Biochemist: Our target, an anti-anti-sigma factor from Amycolatopsis, displays a tryptophan in a surface loop, an unusually large aromatic patch for a binder to cover. Here are the two chains we start from.

Target: MTVHPKAAPPGPGRAARVATRIGAGTVTVSVSGRLDQAGDAAVAEHLAEARRLCWGLLTVDLTGCEGLGEAALTAVREAGENAAAEGFRLSVAAGGPGIRAALDALSVRHTPAPATAGTPGVAVRVCVSRDCERRGDTAHPRHSYPFAEPGRPGQRLPSAV

Starting binder, a minibinder of three helices and a C-terminal strand: GDELRKKVDEIFEENRGKDLSPEDEAKFVAEIMREFFRLSAGFSTAERRKALREIFSEMLKFLGADDILVEFSN

Predicted complex (target, then binder):
Amino acid sequence: MTVHPKAAPPGPGRAARVATRIGAGTVTVSVSGRLDQAGDAAVAEHLAEARRLCWGLLTVDLTGCEGLGEAALTAVREAGENAAAEGFRLSVAAGGPGIRAALDALSVRHTPAPATAGTPGVAVRVCVSRDCERRGDTAHPRHSYPFAEPGRPGQRLPSAV
Amino acid sequence: GDELRKKVDEIFEENRGKDLSPEDEAKFVAEIMREFFRLSAGFSTAERRKALREIFSEMLKFLGADDILVEFSN
Repeated sequence: MTVHPKAAPPGPGRAARVATRIGAGTVTVSVSGRLDQAGDAAVAEHLAEARRLCWGLLTVDLTGCEGLGEAALTAVREAGENAAAEGFRLSVAAGGPGIRAALDALSVRHTPAPATAGTPGVAVRVCVSRDCERRGDTAHPRHSYPFAEPGRPGQRLPSAV
Repeated sequence: GDELRKKVDEIFEENRGKDLSPEDEAKFVAEIMREFFRLSAGFSTAERRKALREIFSEMLKFLGADDILVEFSN
């Protein structure tokens, strides 16, 4: 494991990012960039929360992640160990050899690409950190899809007859 | 509990009958999800999942959508 030094001034590199996406019964926790100790803890917090929200597929997308620390790795292992008892399925995607080796050492199954959900009709970003809430950040529509065709705009369905 | 249900119902009523733009739909979902996270913090896991499932079902019906994806990050 790479030691996570105290944050240095930003260079040309990309800062660590942790994001959680919630759909109906699905949750995806995505990690990208280089993690420091705070980022490692944030991954663990996102995973702990995801377990409390998911009743279907919990996906951990580490394909953009350069490494995990002990807190995040423990959280992934615990999610895998408890998935059946807690009523969700775990899918872990890993791209880098270091992360794959760490997951193998924990007996956590992984794939080269994240499980893909269908295209949502409405996609929003909600900032839930205390800093984002104090700033008054608002959700913004996202319609960027990895698939060829997005769904139709949502409309009220007529009453059944 | 009761407080979460009350708050969610208030947000639905504030938006009922309006012709929401995509940005307004996003704000509606965001407001509901923020209140859900705030007011469900003390729930058991089973209670939280049940509440979230119910709220998602209600939002889908309200918006006439097949799915909703909510993203949050630090």

What surrounds that tryptophan?

Structural biologist: It is Trp55 of the target, and the binder's Leu52 and Arg53, both on helix 3, lie against it. Next to it are the target's greasy Leu53 and a charged cluster: Arg51, Arg52, Glu49 and Glu86. Further along, the binder's helix 2 covers target valines, while its last strand pairs, backbone to backbone, with target strands around Val18 to Ile22 and Val122 to Val126. One caution: nobody has measured this binding, so the structures and the rankings alike are computed, and every effect we discuss is a prediction.

Biochemist: The starting design is the first incumbent. Take R49K+L69T. Arg49, on helix 3, hydrogen-bonds through its side chain to the backbone of target Arg51, Cys54 and Glu86, and rests on Leu53 and Cys54. Leu69, on the strand, touches target Arg21 and pairs with Val124. How does the variant fare?

Structural biologist: It ranks better and becomes the incumbent. Lys49 keeps all three hydrogen bonds and also reaches target Arg52 and Trp55. Thr69 still touches Arg21 and now pairs with Val122 as well as Val124. Lysine probably works here because it keeps the positive charge on a long, flexible chain, but the two edits arrive together, so neither earns the credit alone.

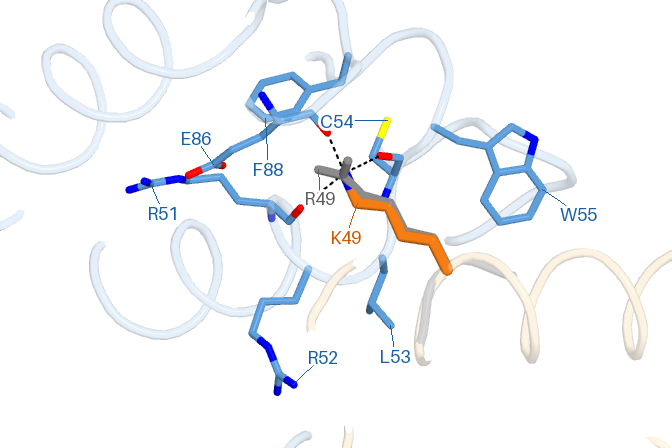
R49K in close-up, with the old side chain gray, the new one orange and target residues blue, including Arg51, Cys54, Trp55 and Glu86. Dashes in these pictures mark polar contacts in a single prediction; the text goes by what most predictions agree on, which may be fewer bonds.

Biochemist: Next is F37V+F72N. Phe37, on helix 2, covers target Ile22 and Leu53. Phe72, on the strand, also sits on Ile22, and its backbone pairs with Thr20.

Structural biologist: This variant underperforms the incumbent in silico, so the incumbent stays. Val37 merely grazes target Glu49, and Asn72 keeps its backbone pairing but loses Ile22. A likely reason is thinner greasy cover over Ile22 and Leu53, though the pair can't tell us which edit matters more.

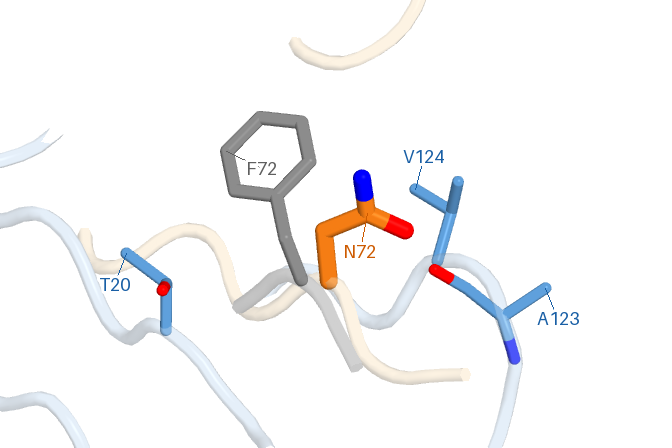
F72N in close-up, with target Thr20, Ala123 and Val124.

Biochemist: Then E25P+A26V, at neighbouring positions on helix 2. Glu25 has no lasting contact with the target, while Ala26 rests on Val124.

Structural biologist: Predicted binding is essentially unchanged, and the incumbent stays. Pro25 makes only glancing contact with Val124, and Val26 reaches target Val126 and Tyr145. Meanwhile the binder's Val29 moves from Val124 to Val126, and Ala30 lets go of Val126. Greasy contacts seem to be exchanged more than added, which may be why the ranking holds level.

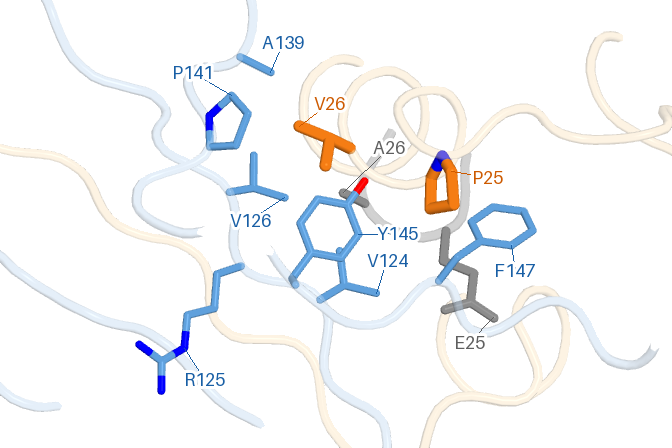
A26V and E25P in close-up, with target Val124, Val126 and Tyr145 among the residues drawn.

Biochemist: What about R34I+F37E? Arg34, on helix 2, lightly brushes target Val126, Cys127 and Glu133. Phe37 still covers Ile22 and Leu53 in the incumbent.

Structural biologist: The variant scores about level with the incumbent, which is kept. Ile34 settles against target Val128, and Glu37 forms a salt bridge with Arg130 in place of its greasy contacts. That pairing of opposite charges may offset the lost cover, but the two edits can't be separated.

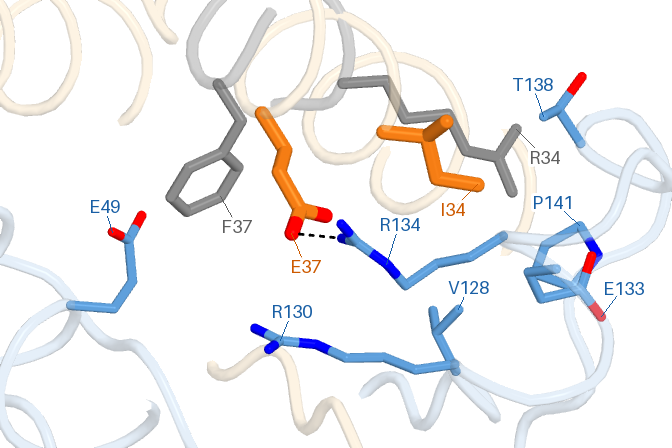
R34I and F37E in close-up, with target Val128, Arg130 and Glu133 among the residues drawn.

Biochemist: Now R53Y+V70M. Arg53, on helix 3, lies on target Trp55. Val70, on the strand, pairs with Ile22 through its backbone and touches Val126 with its side chain.

Structural biologist: Predicted binding is strongly reduced, and the incumbent stays. Yet Tyr53 remains on Trp55 and adds Pro153, while Met70 keeps its pairing and touches both Ile22 and Val126. The contacts don't explain so large a drop, and nothing here shows which edit causes it.

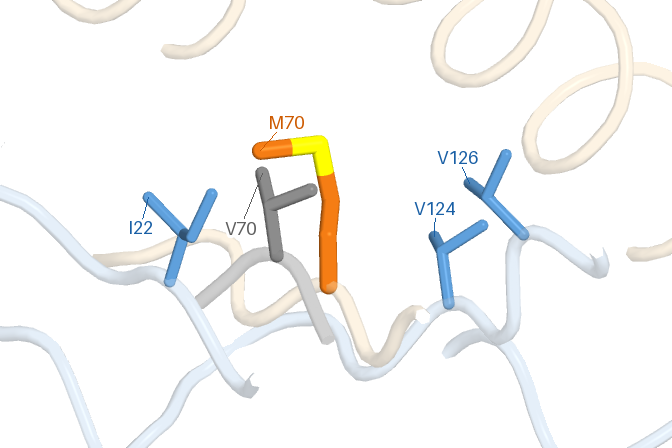
V70M in close-up, with target Ile22, Val124 and Val126.

Biochemist: L63R is a single edit. Leu63 is on helix 3 and has no steady contact with the target.

Structural biologist: It ranks about the same as the incumbent, which carries on. Arg63 has no steady target contact either. The pose shifts a little, bringing the binder's Phe37 to Pro146 and Phe72 to Phe147. The simplest inference is that a side chain away from the target has little direct say in binding, even when its charge changes.

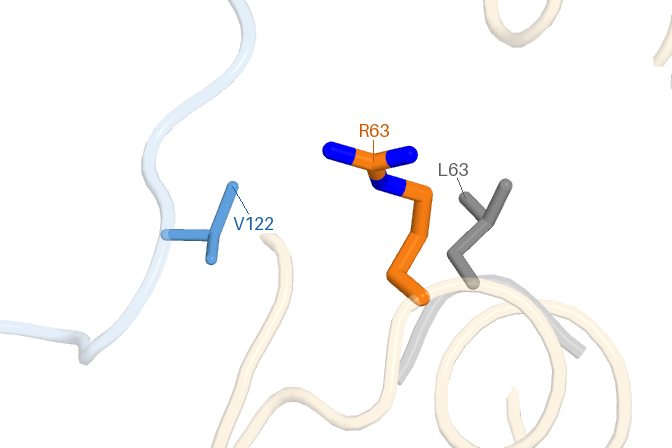
L63R in close-up, with target Val122.

Biochemist: And L63M, at that same position, where leucine again starts without a steady target contact?

Structural biologist: No real change in predicted binding, so the incumbent remains. Met63 also stays clear of the target. One greasy side chain replaces another outside the contact area, which fits the level result.

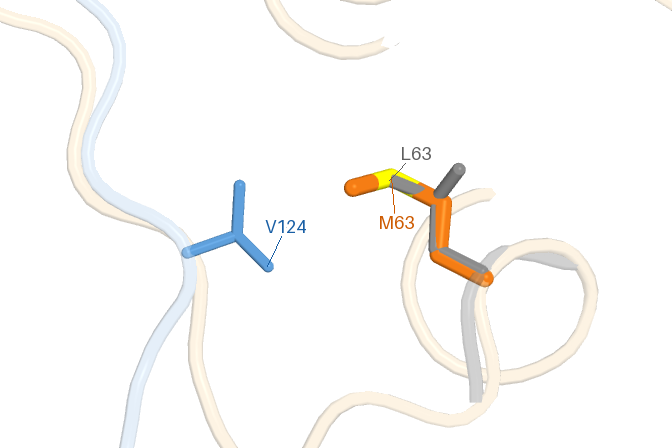
L63M in close-up, with target Val124.

Biochemist: R48H+I68A touches both halves of the interface. Arg48, on helix 3, makes a salt bridge with target Glu49 and lies over Arg52 and Leu53, despite the like charge of Arg52. Ile68, on the strand, skims Ile22, Gly23, Ala24 and Val122.

Structural biologist: The variant scores far below the incumbent, which stays. His48 still covers Arg52 and Leu53 and gains a hydrogen bond to the backbone of Arg52, but the salt bridge is gone. Ala68 continues to skim the same area. Nearby, Thr45 loses Arg52 and Lys49 loses Leu53. Losing the charge pairing with Glu49 may contribute, though Ala68 could share the blame.

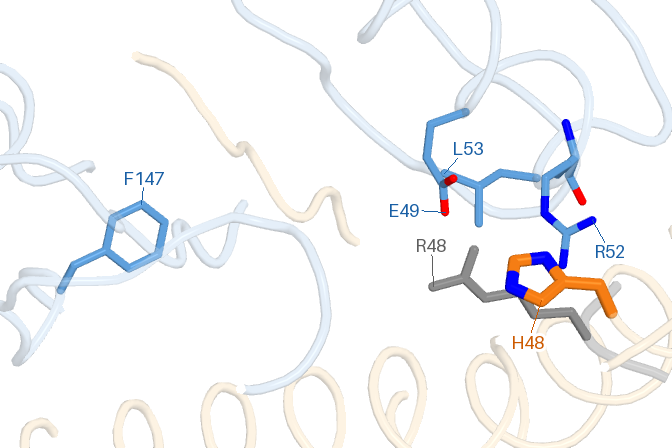
R48H in close-up, with target Glu49, Arg52, Leu53 and Phe147.

Biochemist: K49E+S73Y comes next. Lys49 makes those hydrogen bonds to the backbone of Arg51, Cys54 and Glu86, and lies along Arg52, Leu53, Cys54 and Trp55. Ser73, near the end of the strand, rests on target Ala19.

Structural biologist: It ranks far worse, and the incumbent is retained. The model can't place this interface with confidence, so there are no new contacts worth reading. Reversing the charge at 49 is one plausible cause; the much bulkier tyrosine at 73 is another.

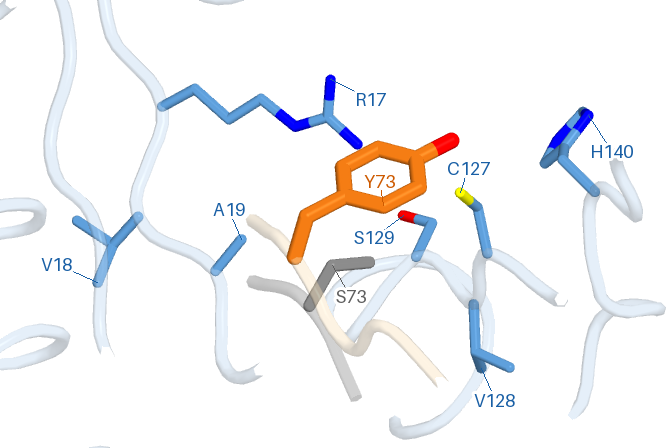
S73Y in close-up, with target Arg17, Ala19, Val128 and His140 among the residues drawn.

Biochemist: Consider T45Y+S73E. Thr45, on helix 3, hydrogen-bonds to target Arg52 and rests on it. Ser73 again sits on Ala19.

Structural biologist: Predicted binding is reduced, so the incumbent holds. Tyr45 spreads over Arg51, Arg52 and Glu86 but gives up the hydrogen bond. Glu73 gains a salt bridge with target Arg17 and leaves Ala19. On contacts alone this could pass for an improvement, so they don't account for the result.

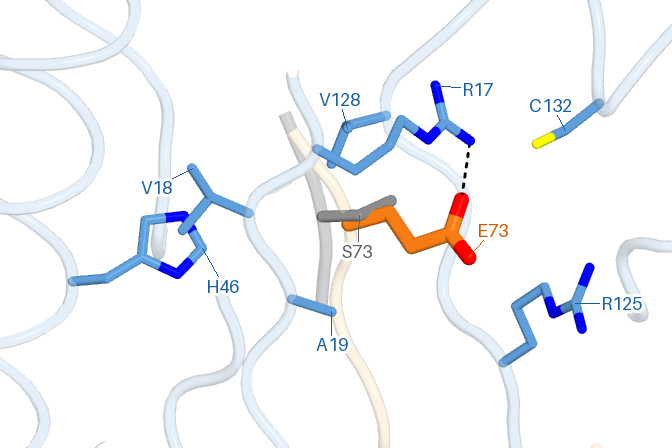
S73E in close-up, with target Arg17, Ala19 and His46 among the residues drawn.

Biochemist: F37L returns to helix 2 as a lone edit. The incumbent's Phe37 covers target Ile22 and Leu53.

Structural biologist: The variant outperforms the incumbent in silico and replaces it. Leu37 keeps Leu53 and leaves Ile22, which the binder's Met33 takes up. Ala41 gains a backbone hydrogen bond to Arg52, and Ser73 pairs with Val128, although Ala30 and Val70 both lose Val126. Perhaps a smaller greasy side chain keeps the essential cover while giving its neighbours room to settle.

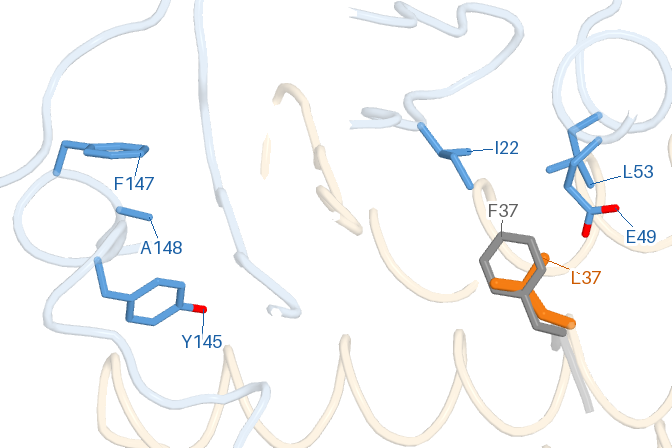
F37L in close-up, with target Ile22, Glu49, Leu53 and Tyr145 among the residues drawn.

Biochemist: With Leu37 now in place, R48L+K49G changes two adjacent residues on helix 3. Arg48 holds the salt bridge with Glu49 and covers Arg52 and Leu53; Lys49 holds the backbone of Arg51, Cys54 and Glu86, and lies against Trp55.

Structural biologist: It falls far below the incumbent, which stays. Once more the interface can't be placed confidently. The variant removes two positive charges at once, along with nearly all of the side chain at 49, so a loss of anchoring is a reasonable inference. How the damage divides between the edits is unknown.

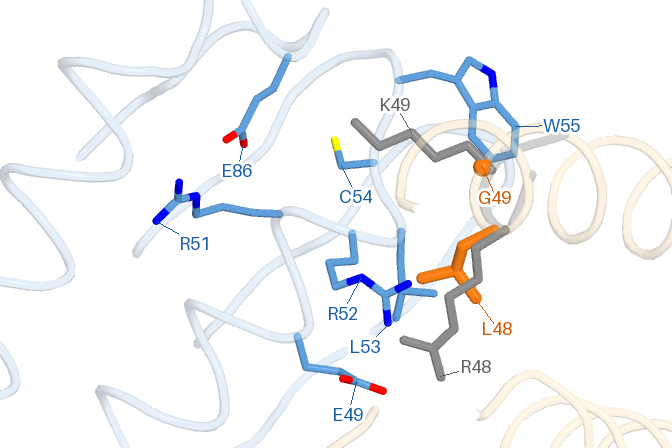
K49G and R48L in close-up, with target Glu49, Arg52, Trp55 and Glu86 among the residues drawn.

Biochemist: F72N now comes by itself. In this incumbent, Phe72 pairs with Thr20 through its backbone and covers target Ile22 and Val126.

Structural biologist: It ranks worse, and the incumbent stays. Asn72 keeps the pairing with Thr20 and touches Val128, but it loses Ile22 and Val126. Ser73 also drops its pairing with Val128. A small polar side chain is probably a poor substitute for an aromatic one on this greasy surface. Here the edit is isolated, so it probably also hurt the earlier F37V+F72N variant.

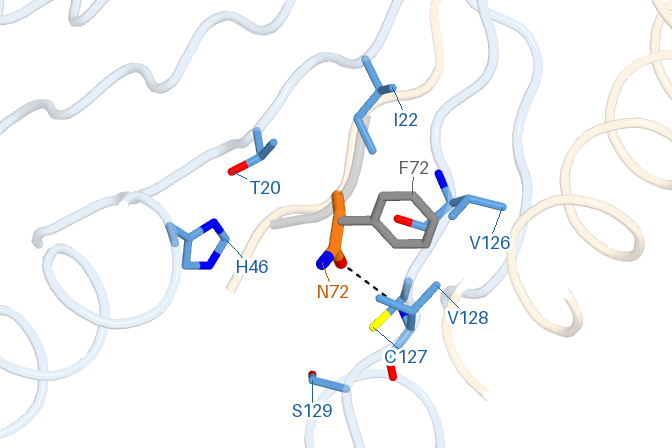
F72N in close-up, with target Thr20, Ile22, Val126 and Val128 among the residues drawn.

Biochemist: F56H is another lone edit. Phe56, on helix 3, covers target Ile22, Gly23 and Ala24.

Structural biologist: Predicted binding is about unchanged, leaving the incumbent in place. His56 keeps only Ala24. The lost contacts might suggest a penalty, but none is predicted; histidine is still a flat aromatic ring, which may be enough at this spot.

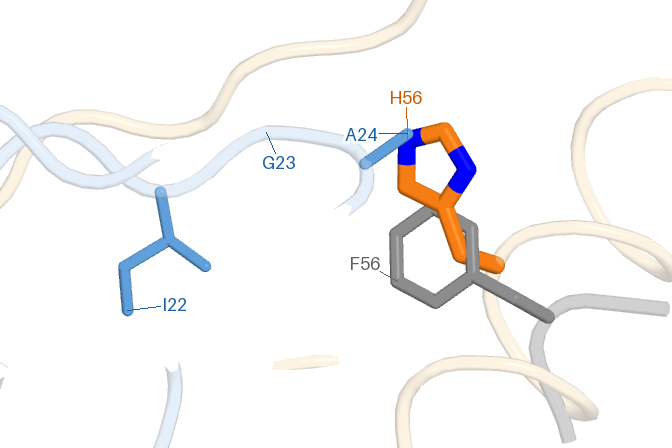
F56H in close-up, with target Ile22, Gly23 and Ala24.

Biochemist: S44R+E71Q pairs a loop edit with a strand edit. Ser44 just grazes Arg52. Glu71 makes salt bridges with target Arg21 and Arg125, touches Ala19, and pairs with Val124 and Val126 through its backbone.

Structural biologist: The variant ranks level with the incumbent, which is kept. Arg44 still only grazes Arg52. Gln71 loses both salt bridges but stays on Ala19 and Arg21, with its backbone pairing to Val126 and Val128. Elsewhere, Arg34 gains a salt bridge with target Glu133, which may make up some of the lost charge pairing.

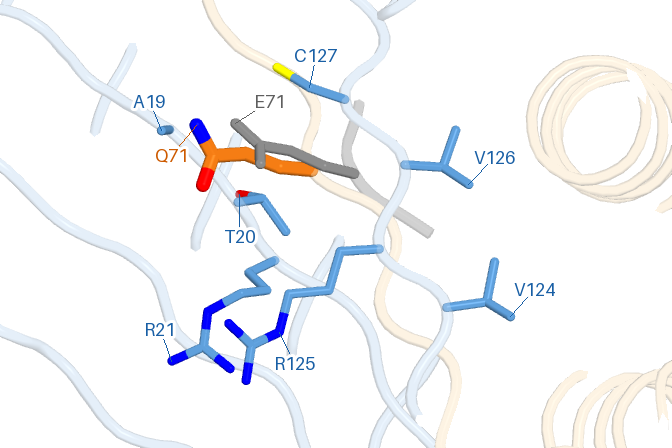
E71Q in close-up, with target Ala19, Arg21, Arg125 and Val126 among the residues drawn.

Biochemist: And E25D+R34Y, both on helix 2? Glu25 brushes Val122, and Arg34 rests on target Thr138.

Structural biologist: It scores about the same, so the incumbent is unchanged. Asp25 has no steady contact, while Tyr34 moves to His143 and Ser144. Glu71 loses its salt bridge with Arg125. Since the old contacts at 25 and 34 are slight, there is probably little there to lose.

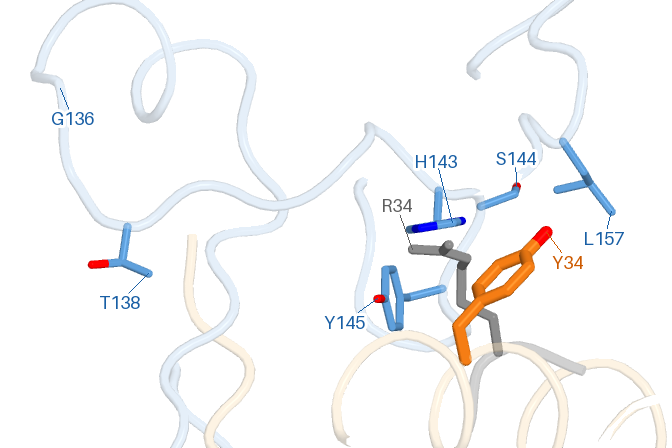
R34Y in close-up, with target Thr138, His143 and Ser144 among the residues drawn.

Biochemist: Which design stands at the end?

Structural biologist: The one carrying R49K, L69T and F37L. It ranks far better than the starting design, and its interface is confidently modelled, though whether it truly binds remains unknown.

Final binder: GDELRKKVDEIFEENRGKDLSPEDEAKFVAEIMREFLRLSAGFSTAERKKALREIFSEMLKFLGADDITVEFSN

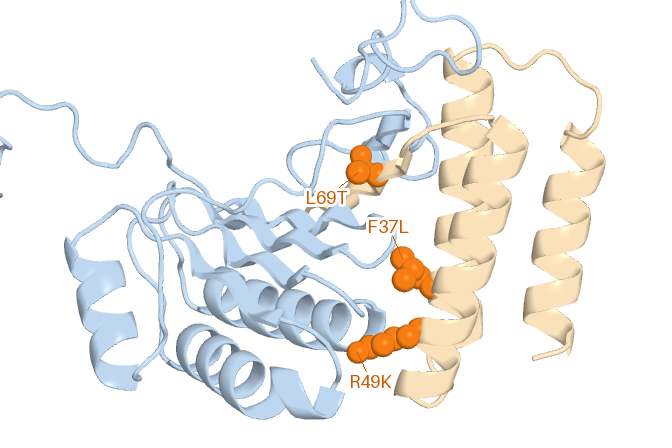
The whole final complex, with the target pale blue, the binder pale orange and the side chains that differ from the start shown as orange spheres.

Biochemist: So what does this target want from a binder?

Structural biologist: The predictions favor three things. First, positive side chains at binder positions 48 and 49: arginine facing target Glu49, and lysine reaching the backbone around Arg51, Cys54 and Glu86. Every variant that takes the positive charge from 49, or replaces Arg48, ranks far worse, though always alongside a second edit.

Second, greasy cover of the right size. Leucine at 37 suits target Leu53 better than phenylalanine does, and Glu37 is tolerated alongside Ile34. At 72, keep the aromatic side chain over Ile22 and Val126; asparagine is predicted to cost binding even alone. Position 56 is more forgiving, since histidine holds level.

Third, a strand that keeps its backbone pairing with the target. Threonine at 69 is compatible with that, though its own benefit is unproven. Leave serine at 73, because both larger replacements appear in losing pairs, and be wary of combining R53Y with V70M.

Biochemist: And where is there freedom?

Structural biologist: Positions 25, 34 and 63 tolerate every edit tried, so they are better places to adjust other properties than to seek tighter predicted binding.